The target is a bacterial type II toxin-antitoxin system MqsR family toxin.

Target sequence: MEKRKPHYGLDALKMLLLHESTRIVTRSGRLGAAMLGYFDDEAMVSRVIRLVPREFYKSMTTYGNSRIWQDVYRTKDGNVGIYVKLQKSLDGKGVIISFKPLDEEVV

Starting antibody Fv, with VH and VL each numbered sequentially: VH: QVQLVQSGAEVKKPGSSVKVSCKASGGTSNIYVISWVRQAPGQGLEWMGGIVPILGTANYAQKFQGRVTITADESTSTAYMELSSLRSEDTAVYYCARYHPLKTKNKKDYWGRGTLVTVSS VL: DIQMTQSPSTLSASVGDRVTITCRASEGDHDFVAWYQQKPGKAPKLLIYKVSNLASGVPSRFSGSRSGTEFTLTISSLQPDDFATYYCQQPLLLLWTFGGGTKVEIK

This is the structural model for those sequences.
Amino acid sequence: MEKRKPHYGLDALKMLLLHESTRIVTRSGRLGAAMLGYFDDEAMVSRVIRLVPREFYKSMTTYGNSRIWQDVYRTKDGNVGIYVKLQKSLDGKGVIISFKPLDEEVV
Amino acid sequence: QVQLVQSGAEVKKPGSSVKVSCKASGGTSNIYVISWVRQAPGQGLEWMGGIVPILGTANYAQKFQGRVTITADESTSTAYMELSSLRSEDTAVYYCARYHPLKTKNKKDYWGRGTLVTVSS
Amino acid sequence: DIQMTQSPSTLSASVGDRVTITCRASEGDHDFVAWYQQKPGKAPKLLIYKVSNLASGVPSRFSGSRSGTEFTLTISSLQPDDFATYYCQQPLLLLWTFGGGTKVEIK
């Protein structure tokens, strides 16, 4: 399912991501970020902190039996587009699910 | 190298308010936390609250909720702590501290020298 | 809120002694406990962060460790410069909790 409104407050997600005890970065998020030159959590989170509400693209549910919403932002670092997917975990942590190049030149 | 310069000592009457400033010089990142910690004479360290200026989000210790307001002005690199309804028990040295929440190697925080606030009738 | 119970409140020791200060957290397994040193008339100085990491410029005679919810600062051989008050701290992003402090005095 998709919707055109954020499921989570952006500033609330940013607050959770600023501390290691409330942050989760997935392996796929780290791998995608490395392709963009973001080699650690400081670099990734510093970029996520600069997201603005106008960069929101969509919210979407995950595959499977649970209905977990994920908020997608599309932003840029210079001329390079970045796809950022964020959520909260069930125990209330901020999660970077995806942090990867936009595939606009492929499509 | 960040230096924190706090406003000068103050003498206040019970029931009044005090606003202590904390100006940073030398910092290059806009991602940081400012915490305020006080210490009454002969007593331990007591966290009052803090702010994440880039987000404008503040939080306060339960003891001070409703009496303390913490703000930041990023254009001047200055944070403020205002404590209202002062009592003699509020006589203390008030410290500001600054750190980058994302740096996990060679962690360093910066402390002001403290501001003595004396509350007496 | 997290409570940090620090003991002892005062400790008398001689130069060369092994000094151990303990702090017990009221909640969960937190990997972020810090230790501060404070001398009279001075701001606190960070000694240890994330349980066991020495802050910049801190001598190797200081060490930190953890067992469950109990955290320990050890000074392996006390020096004259080490007579001070020590505080443990739980540093969540916008919630700091200090222990009550331990004054280390000359025996």

Nothing here comes from experiment: every structure and outcome is a computed prediction.

## Mutant 1: VH position 34

Problem: VH Ile34, in CDR-H1, has no consistent contact with the target. Does Ile34→Leu reduce predicted binding?

Solution: No, predicted binding holds, and the starting design remains the current lead. Leucine makes no consistent contact either, so the target probably sees little difference between these isomers.

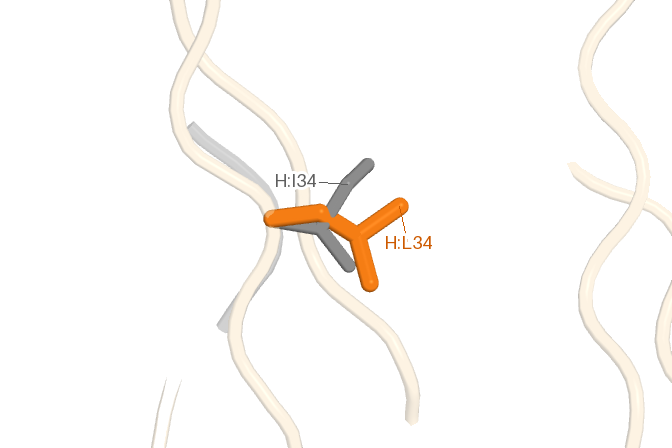
VH Ile34→Leu, with no target residue near enough to draw; close-ups show the old side chain gray, the new one orange and target residues blue. Throughout, dashed lines are the polar contacts of just the one model drawn; the text follows the consensus of the predictions, so the two can differ.

## Mutant 2: VH position 54

Problem: VH Ile54, in CDR-H2, rests against target Ile49. Is the antibody predicted to bind better with Ile54→Leu?

Solution: No, about the same, so the current lead stays. Leucine also meets Ile49, suggesting that this hydrophobic contact tolerates either branching pattern.

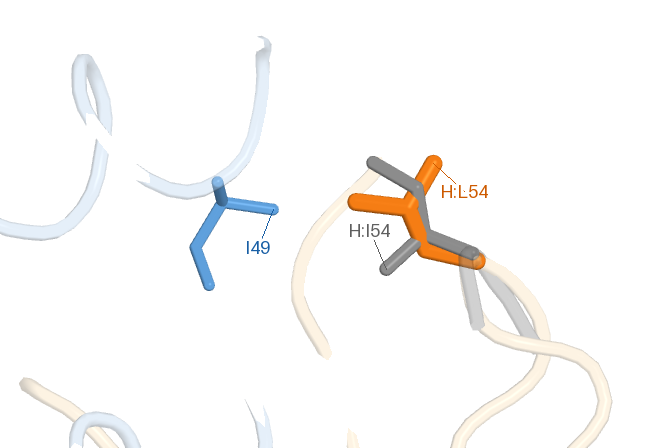
VH Ile54→Leu beside target Ile49.

## Mutant 3: VH 55 and VL 32

Problem: VH Leu55, in CDR-H2, lies against target Lys14 and Met15. VL Phe32, in CDR-L1, covers target His19, Glu20 and Ser21. Where does VH Leu55→Glu/VL Phe32→Asn stand relative to the current lead in predicted binding?

Solution: Far behind, and it is dropped. The complex cannot be modelled reliably, so the new contacts are unknown. Placing a charge beside Met15 and removing an aromatic ring could both be costly, but their effects cannot be separated.

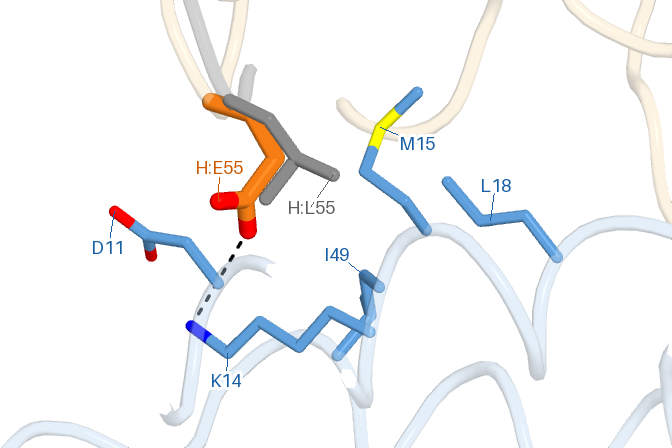
VH Leu55→Glu with target Asp11, Lys14, Met15, Leu18 and Ile49.

## Mutant 4: VL positions 93 and 94

Problem: In CDR-L3, VL Leu93 touches target Met15, Leu18 and His19, while VL Leu94 touches Met15. If we make Leu93→Gln/Leu94→Trp, do we lose predicted affinity?

Solution: Yes, predicted affinity falls, and both leucines stay. VL Gln93 meets target Thr22 in place of the old partners, and VL Trp94 contacts Met15 and His19. Polar glutamine may suit the hydrophobic patch poorly, though tryptophan's bulk could also be responsible.

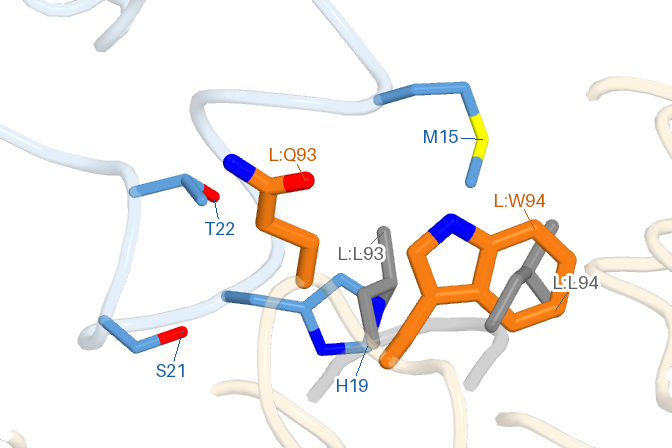
VL Leu93→Gln/Leu94→Trp with target Met15, His19, Ser21 and Thr22, the old binder superimposed on the new pose.

## Mutant 5: VL position 94

Problem: VL Leu94 leans on target Met15. Does Leu94→Phe alone reduce predicted binding?

Solution: Yes, it reduces it, so leucine is retained. Phenylalanine still reaches Met15, but VL Phe32 loses target His19 and VL Leu93 loses target Leu18. A large ring here probably shifts the neighbouring contacts, which would also fit the tryptophan in mutant 4.

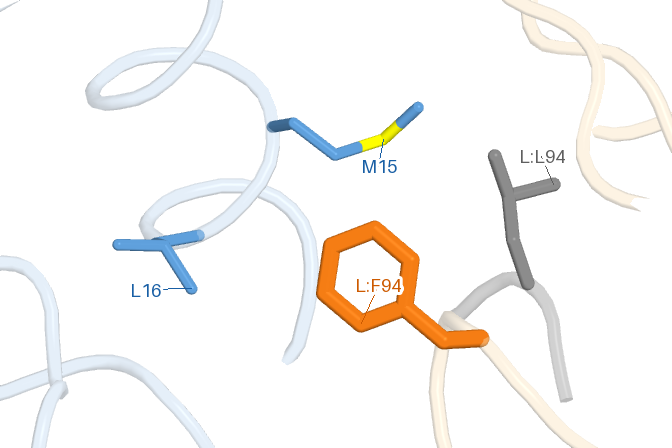
VL Leu94→Phe with target Met15 and Leu16, the old binder superimposed on the new pose.

## Mutant 6: VL position 32

Problem: VL Phe32 sits against the target loop at His19, Glu20 and Ser21. Is the antibody expected to bind better with Phe32→Tyr?

Solution: No, about the same, and the current lead is unchanged. Tyrosine keeps the same partners, so the ring seems to do the work, with little added by the hydroxyl.

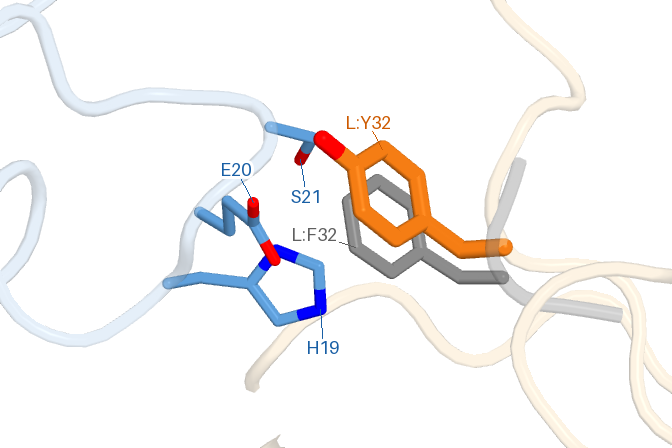
VL Phe32→Tyr with target His19, Glu20 and Ser21.

## Mutant 7: VH 109 and VL 92

Problem: VH Asp109, in CDR-H3, has no lasting target contact, and VL Leu92, in CDR-L3, only grazes target His19 and Ser21. Where does VH Asp109→Glu/VL Leu92→Gln stand against the current lead in predicted binding?

Solution: Ahead, and both substitutions are carried forward. VH Glu109 still has no lasting contact, VL Gln92 brushes His19, and the backbone hydrogen bond from VL Pro91 to His19 disappears. These contacts do not explain the gain, and neither substitution can be credited alone.

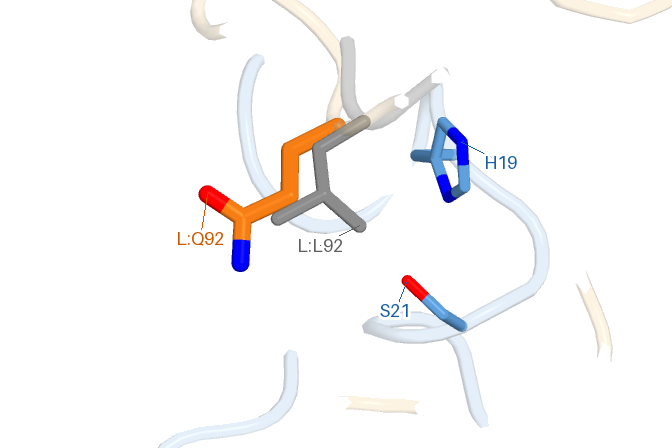
VL Leu92→Gln with target His19 and Ser21.

## Mutant 8: VH positions 55 and 102

Problem: VH Leu55 contacts target Lys14 and Met15, while VH Leu102, in CDR-H3, nestles among target Leu18, Glu42 and Val45. If we make Leu55→Glu/Leu102→Tyr, do we lose predicted affinity?

Solution: Yes, predicted affinity falls steeply, and the pair is discarded. No dependable bound structure emerges. Glu55 also appeared in mutant 3, which casts suspicion on that charge, but tyrosine may be too large for position 102 as well.

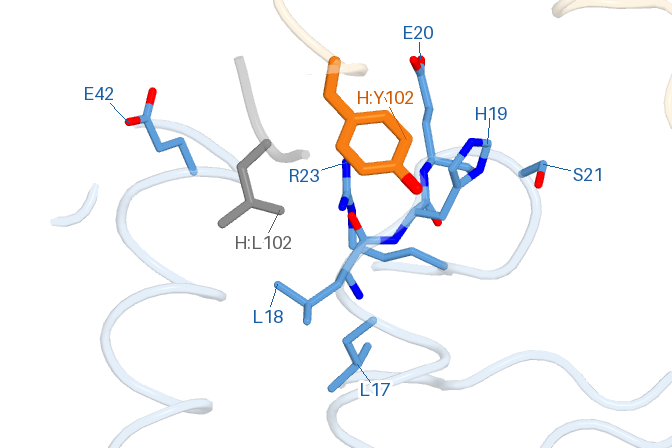
VH Leu102→Tyr overlaid on the earlier design's pose, with target residues including Leu17, Leu18, Arg23 and Glu42.

## Mutant 9: VH position 57

Problem: VH Thr57, in CDR-H2, touches target Met15. Does Thr57→Ile reduce predicted binding?

Solution: No, it increases it, and this mutant becomes the current lead. Isoleucine keeps Met15 and also reaches target Asp11. It retains threonine's branched shape while replacing the hydroxyl with a larger hydrocarbon group, which likely fits better beside methionine and covers more of the helix.

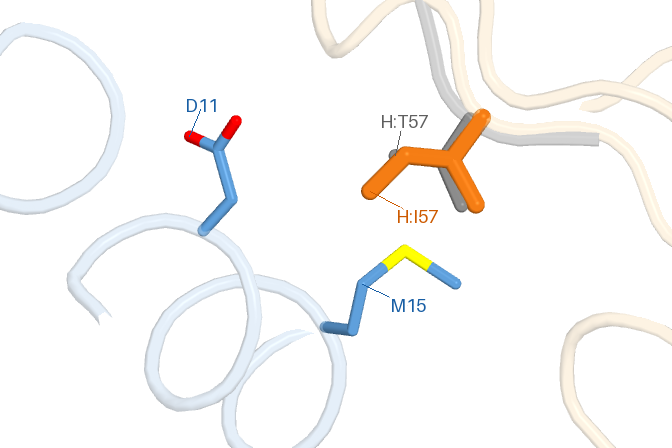
VH Thr57→Ile with target Asp11 and Met15.

## Mutant 10: VL position 93

Problem: VL Leu93 fits against target Met15, Leu18 and His19. Is the antibody predicted to bind better with Leu93→Tyr?

Solution: No, far worse, so leucine stays. Tyrosine contacts target Met15, Leu16, His19 and Thr22 but misses Leu18, and VL Phe32 loses His19. Glutamine here also missed Leu18, suggesting that a compact hydrophobic fit matters more than reaching new neighbours.

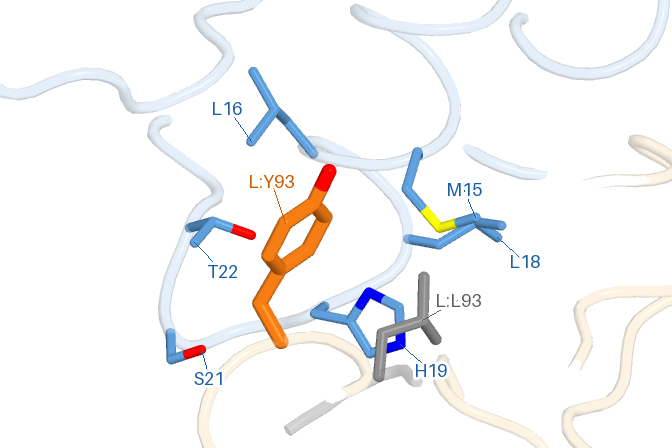
VL Leu93→Tyr with target Met15, Leu16, Leu18, His19, Ser21 and Thr22.

## Mutant 11: VH position 101

Problem: In the current lead, VH Pro101 of CDR-H3 rests on target Leu18. Where does Pro101→Phe stand relative to that design in predicted binding?

Solution: Far behind, and proline is kept. The mutant's placement on the target is too uncertain to read contacts from. Proline is small and restrains the backbone, so replacing it may crowd the site or alter the loop's shape.

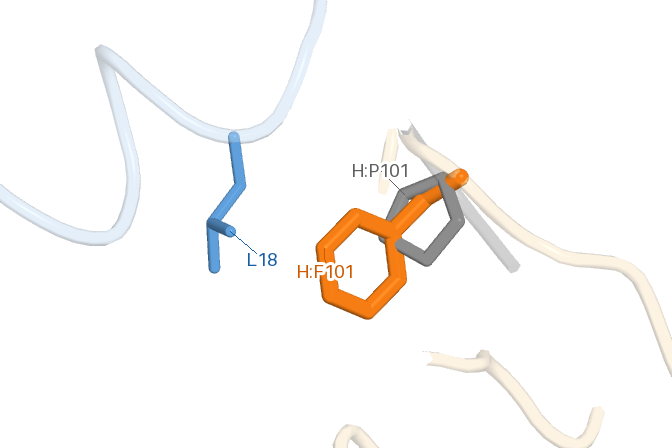
VH Pro101→Phe beside target Leu18.

## Mutant 12: VL position 91

Problem: VL Pro91, in CDR-L3, now only skims target His19. If we make Pro91→Glu, do we lose predicted affinity?

Solution: No, we gain predicted affinity, and Glu91 joins the current lead. Its contact with His19 is also marginal, so the contacts leave the gain unexplained. A freer backbone or a favorable charge near histidine is possible.

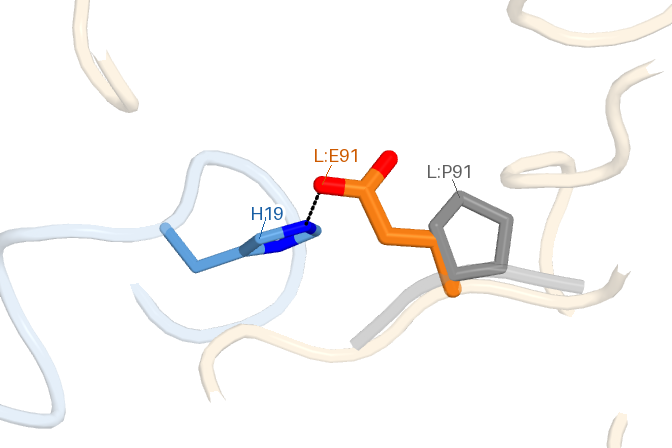
VL Pro91→Glu beside target His19.

## Mutant 13: VL position 32

Problem: VL Phe32 still spans target His19, Glu20 and Ser21. Does Phe32→Trp reduce predicted binding?

Solution: No, predicted binding holds, and the current lead keeps phenylalanine. Tryptophan contacts His19 and Glu20 and hydrogen-bonds to Glu20, but gives up Ser21, while VL Glu91 settles against His19. These gains and losses may roughly cancel.

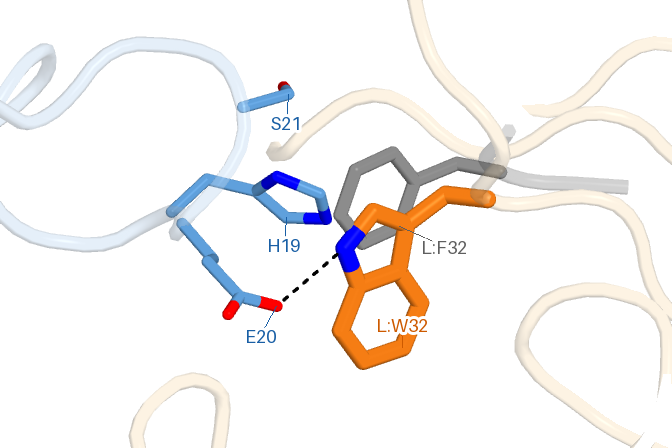
VL Phe32→Trp with target His19, Glu20 and Ser21.

## Mutant 14: VH 101 and VL 92

Problem: VH Pro101 contacts target Leu18, and VL Gln92 lightly brushes target His19. Is the antibody expected to bind better with VH Pro101→Leu/VL Gln92→Phe?

Solution: No, far worse, and neither is adopted. VH Leu101 keeps Leu18, and VL Phe92 grazes target Ser21 and Thr22. VL Glu91 gains His19, but VH Val52 loses target Met15, and VL Leu93 trades Met15 and Leu18 for Thr22. Loosening the hold on that hydrophobic patch probably explains the decline, though either substitution could cause it.

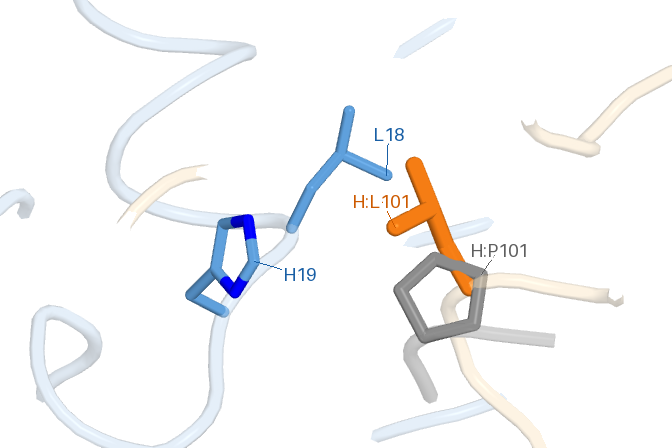
VH Pro101→Leu with target Leu18 and His19.

## Mutant 15: VH 102 and VL 32

Problem: VH Leu102 meets target Leu18, Glu42 and Val45, and VL Phe32 meets target His19, Glu20 and Ser21. Where does VH Leu102→Tyr/VL Phe32→His stand against the current lead in predicted binding?

Solution: Far behind, so the pair is set aside. VH Tyr102 touches Leu18 and Glu42 and forms a backbone-to-backbone hydrogen bond with Leu18, but loses Val45. VL His32 touches His19 and hydrogen-bonds to Glu20, but loses Ser21. Elsewhere, VH Thr104 gains Glu20 and VL Glu91 gains His19, while the salt bridge from VH Lys103 to Glu42 breaks. The new hydrogen bonds apparently cannot repay these losses, although neither substitution is tested alone.

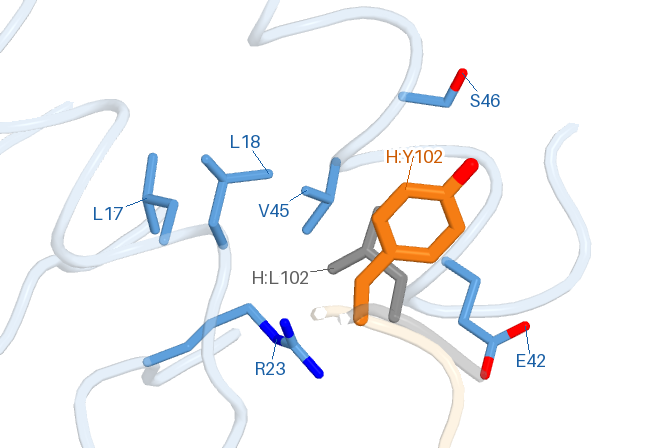
VH Leu102→Tyr with target Leu17, Leu18, Arg23, Glu42, Val45 and Ser46.

## Mutant 16: VH position 101

Problem: VH Pro101 still rests on target Leu18, and the current lead now carries VL Glu91. If we make VH Pro101→Phe in this background, do we lose predicted affinity?

Solution: Yes, predicted affinity again falls sharply, and proline stays. This time phenylalanine is modelled against target Leu18 and His19, contacts that do not account for the loss. Since the leucine-bearing mutant also fared badly, proline's compactness or rigidity is probably what matters.

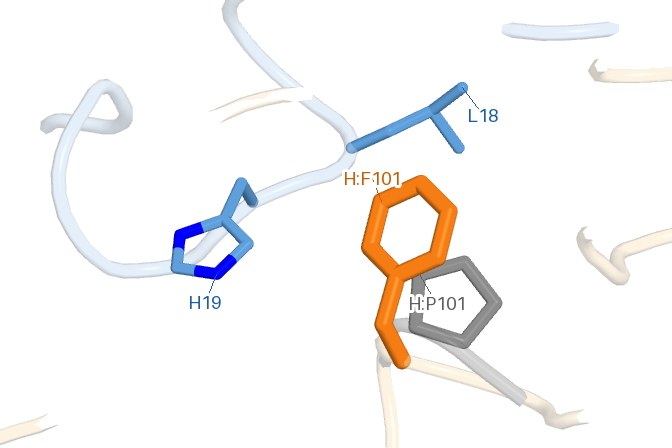
VH Pro101→Phe with target Leu18 and His19.

## What the predictions favor

The best design is mutant 12, which carries VH Thr57→Ile/Asp109→Glu and VL Pro91→Glu/Leu92→Gln. It is predicted to bind far better than the starting design, and its interface is modelled with confidence.

Final sequence: VH: QVQLVQSGAEVKKPGSSVKVSCKASGGTSNIYVISWVRQAPGQGLEWMGGIVPILGIANYAQKFQGRVTITADESTSTAYMELSSLRSEDTAVYYCARYHPLKTKNKKEYWGRGTLVTVSS VL: DIQMTQSPSTLSASVGDRVTITCRASEGDHDFVAWYQQKPGKAPKLLIYKVSNLASGVPSRFSGSRSGTEFTLTISSLQPDDFATYYCQQEQLLLWTFGGGTKVEIK

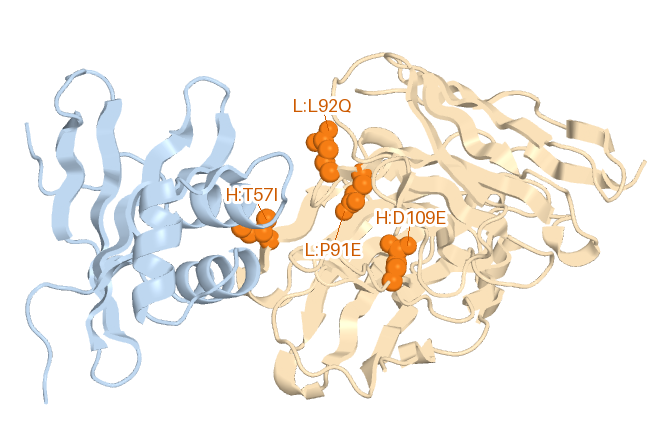
The whole final complex, with the target pale blue, the binder pale orange and side chains that differ from the start as orange spheres.

The predictions favor aliphatic side chains over the target's helical patch of Met15, Leu18, Val45 and Ile49. VH Val52, Leu55 and Ile57 surround Met15 together with VL Leu93 and Leu94, and isoleucine outperforms threonine at VH 57. VH Pro101, VH Leu102 and VL Leu93 cover Leu18, with Leu102 also reaching Val45. VH Ile31 and Ile54 meet Ile49, and leucine serves about equally at VH 54.

Along the adjoining target loop, VL 32 accepts phenylalanine, tyrosine or tryptophan. Lysines at VL 50 and VH 103 form salt bridges with target Glu20 and Glu42, respectively. VL Glu91 is favored, as is the VH Glu109/VL Gln92 pair, despite little direct contact.

The predictions argue against aromatic rings at VL 93, VL 94 and VH 101. Glutamate at VH 55 and tyrosine at VH 102 also look risky, although both appear only in paired substitutions. Above all, they favor preserving the close fit around target Met15 and Leu18 over adding bulk to reach new residues.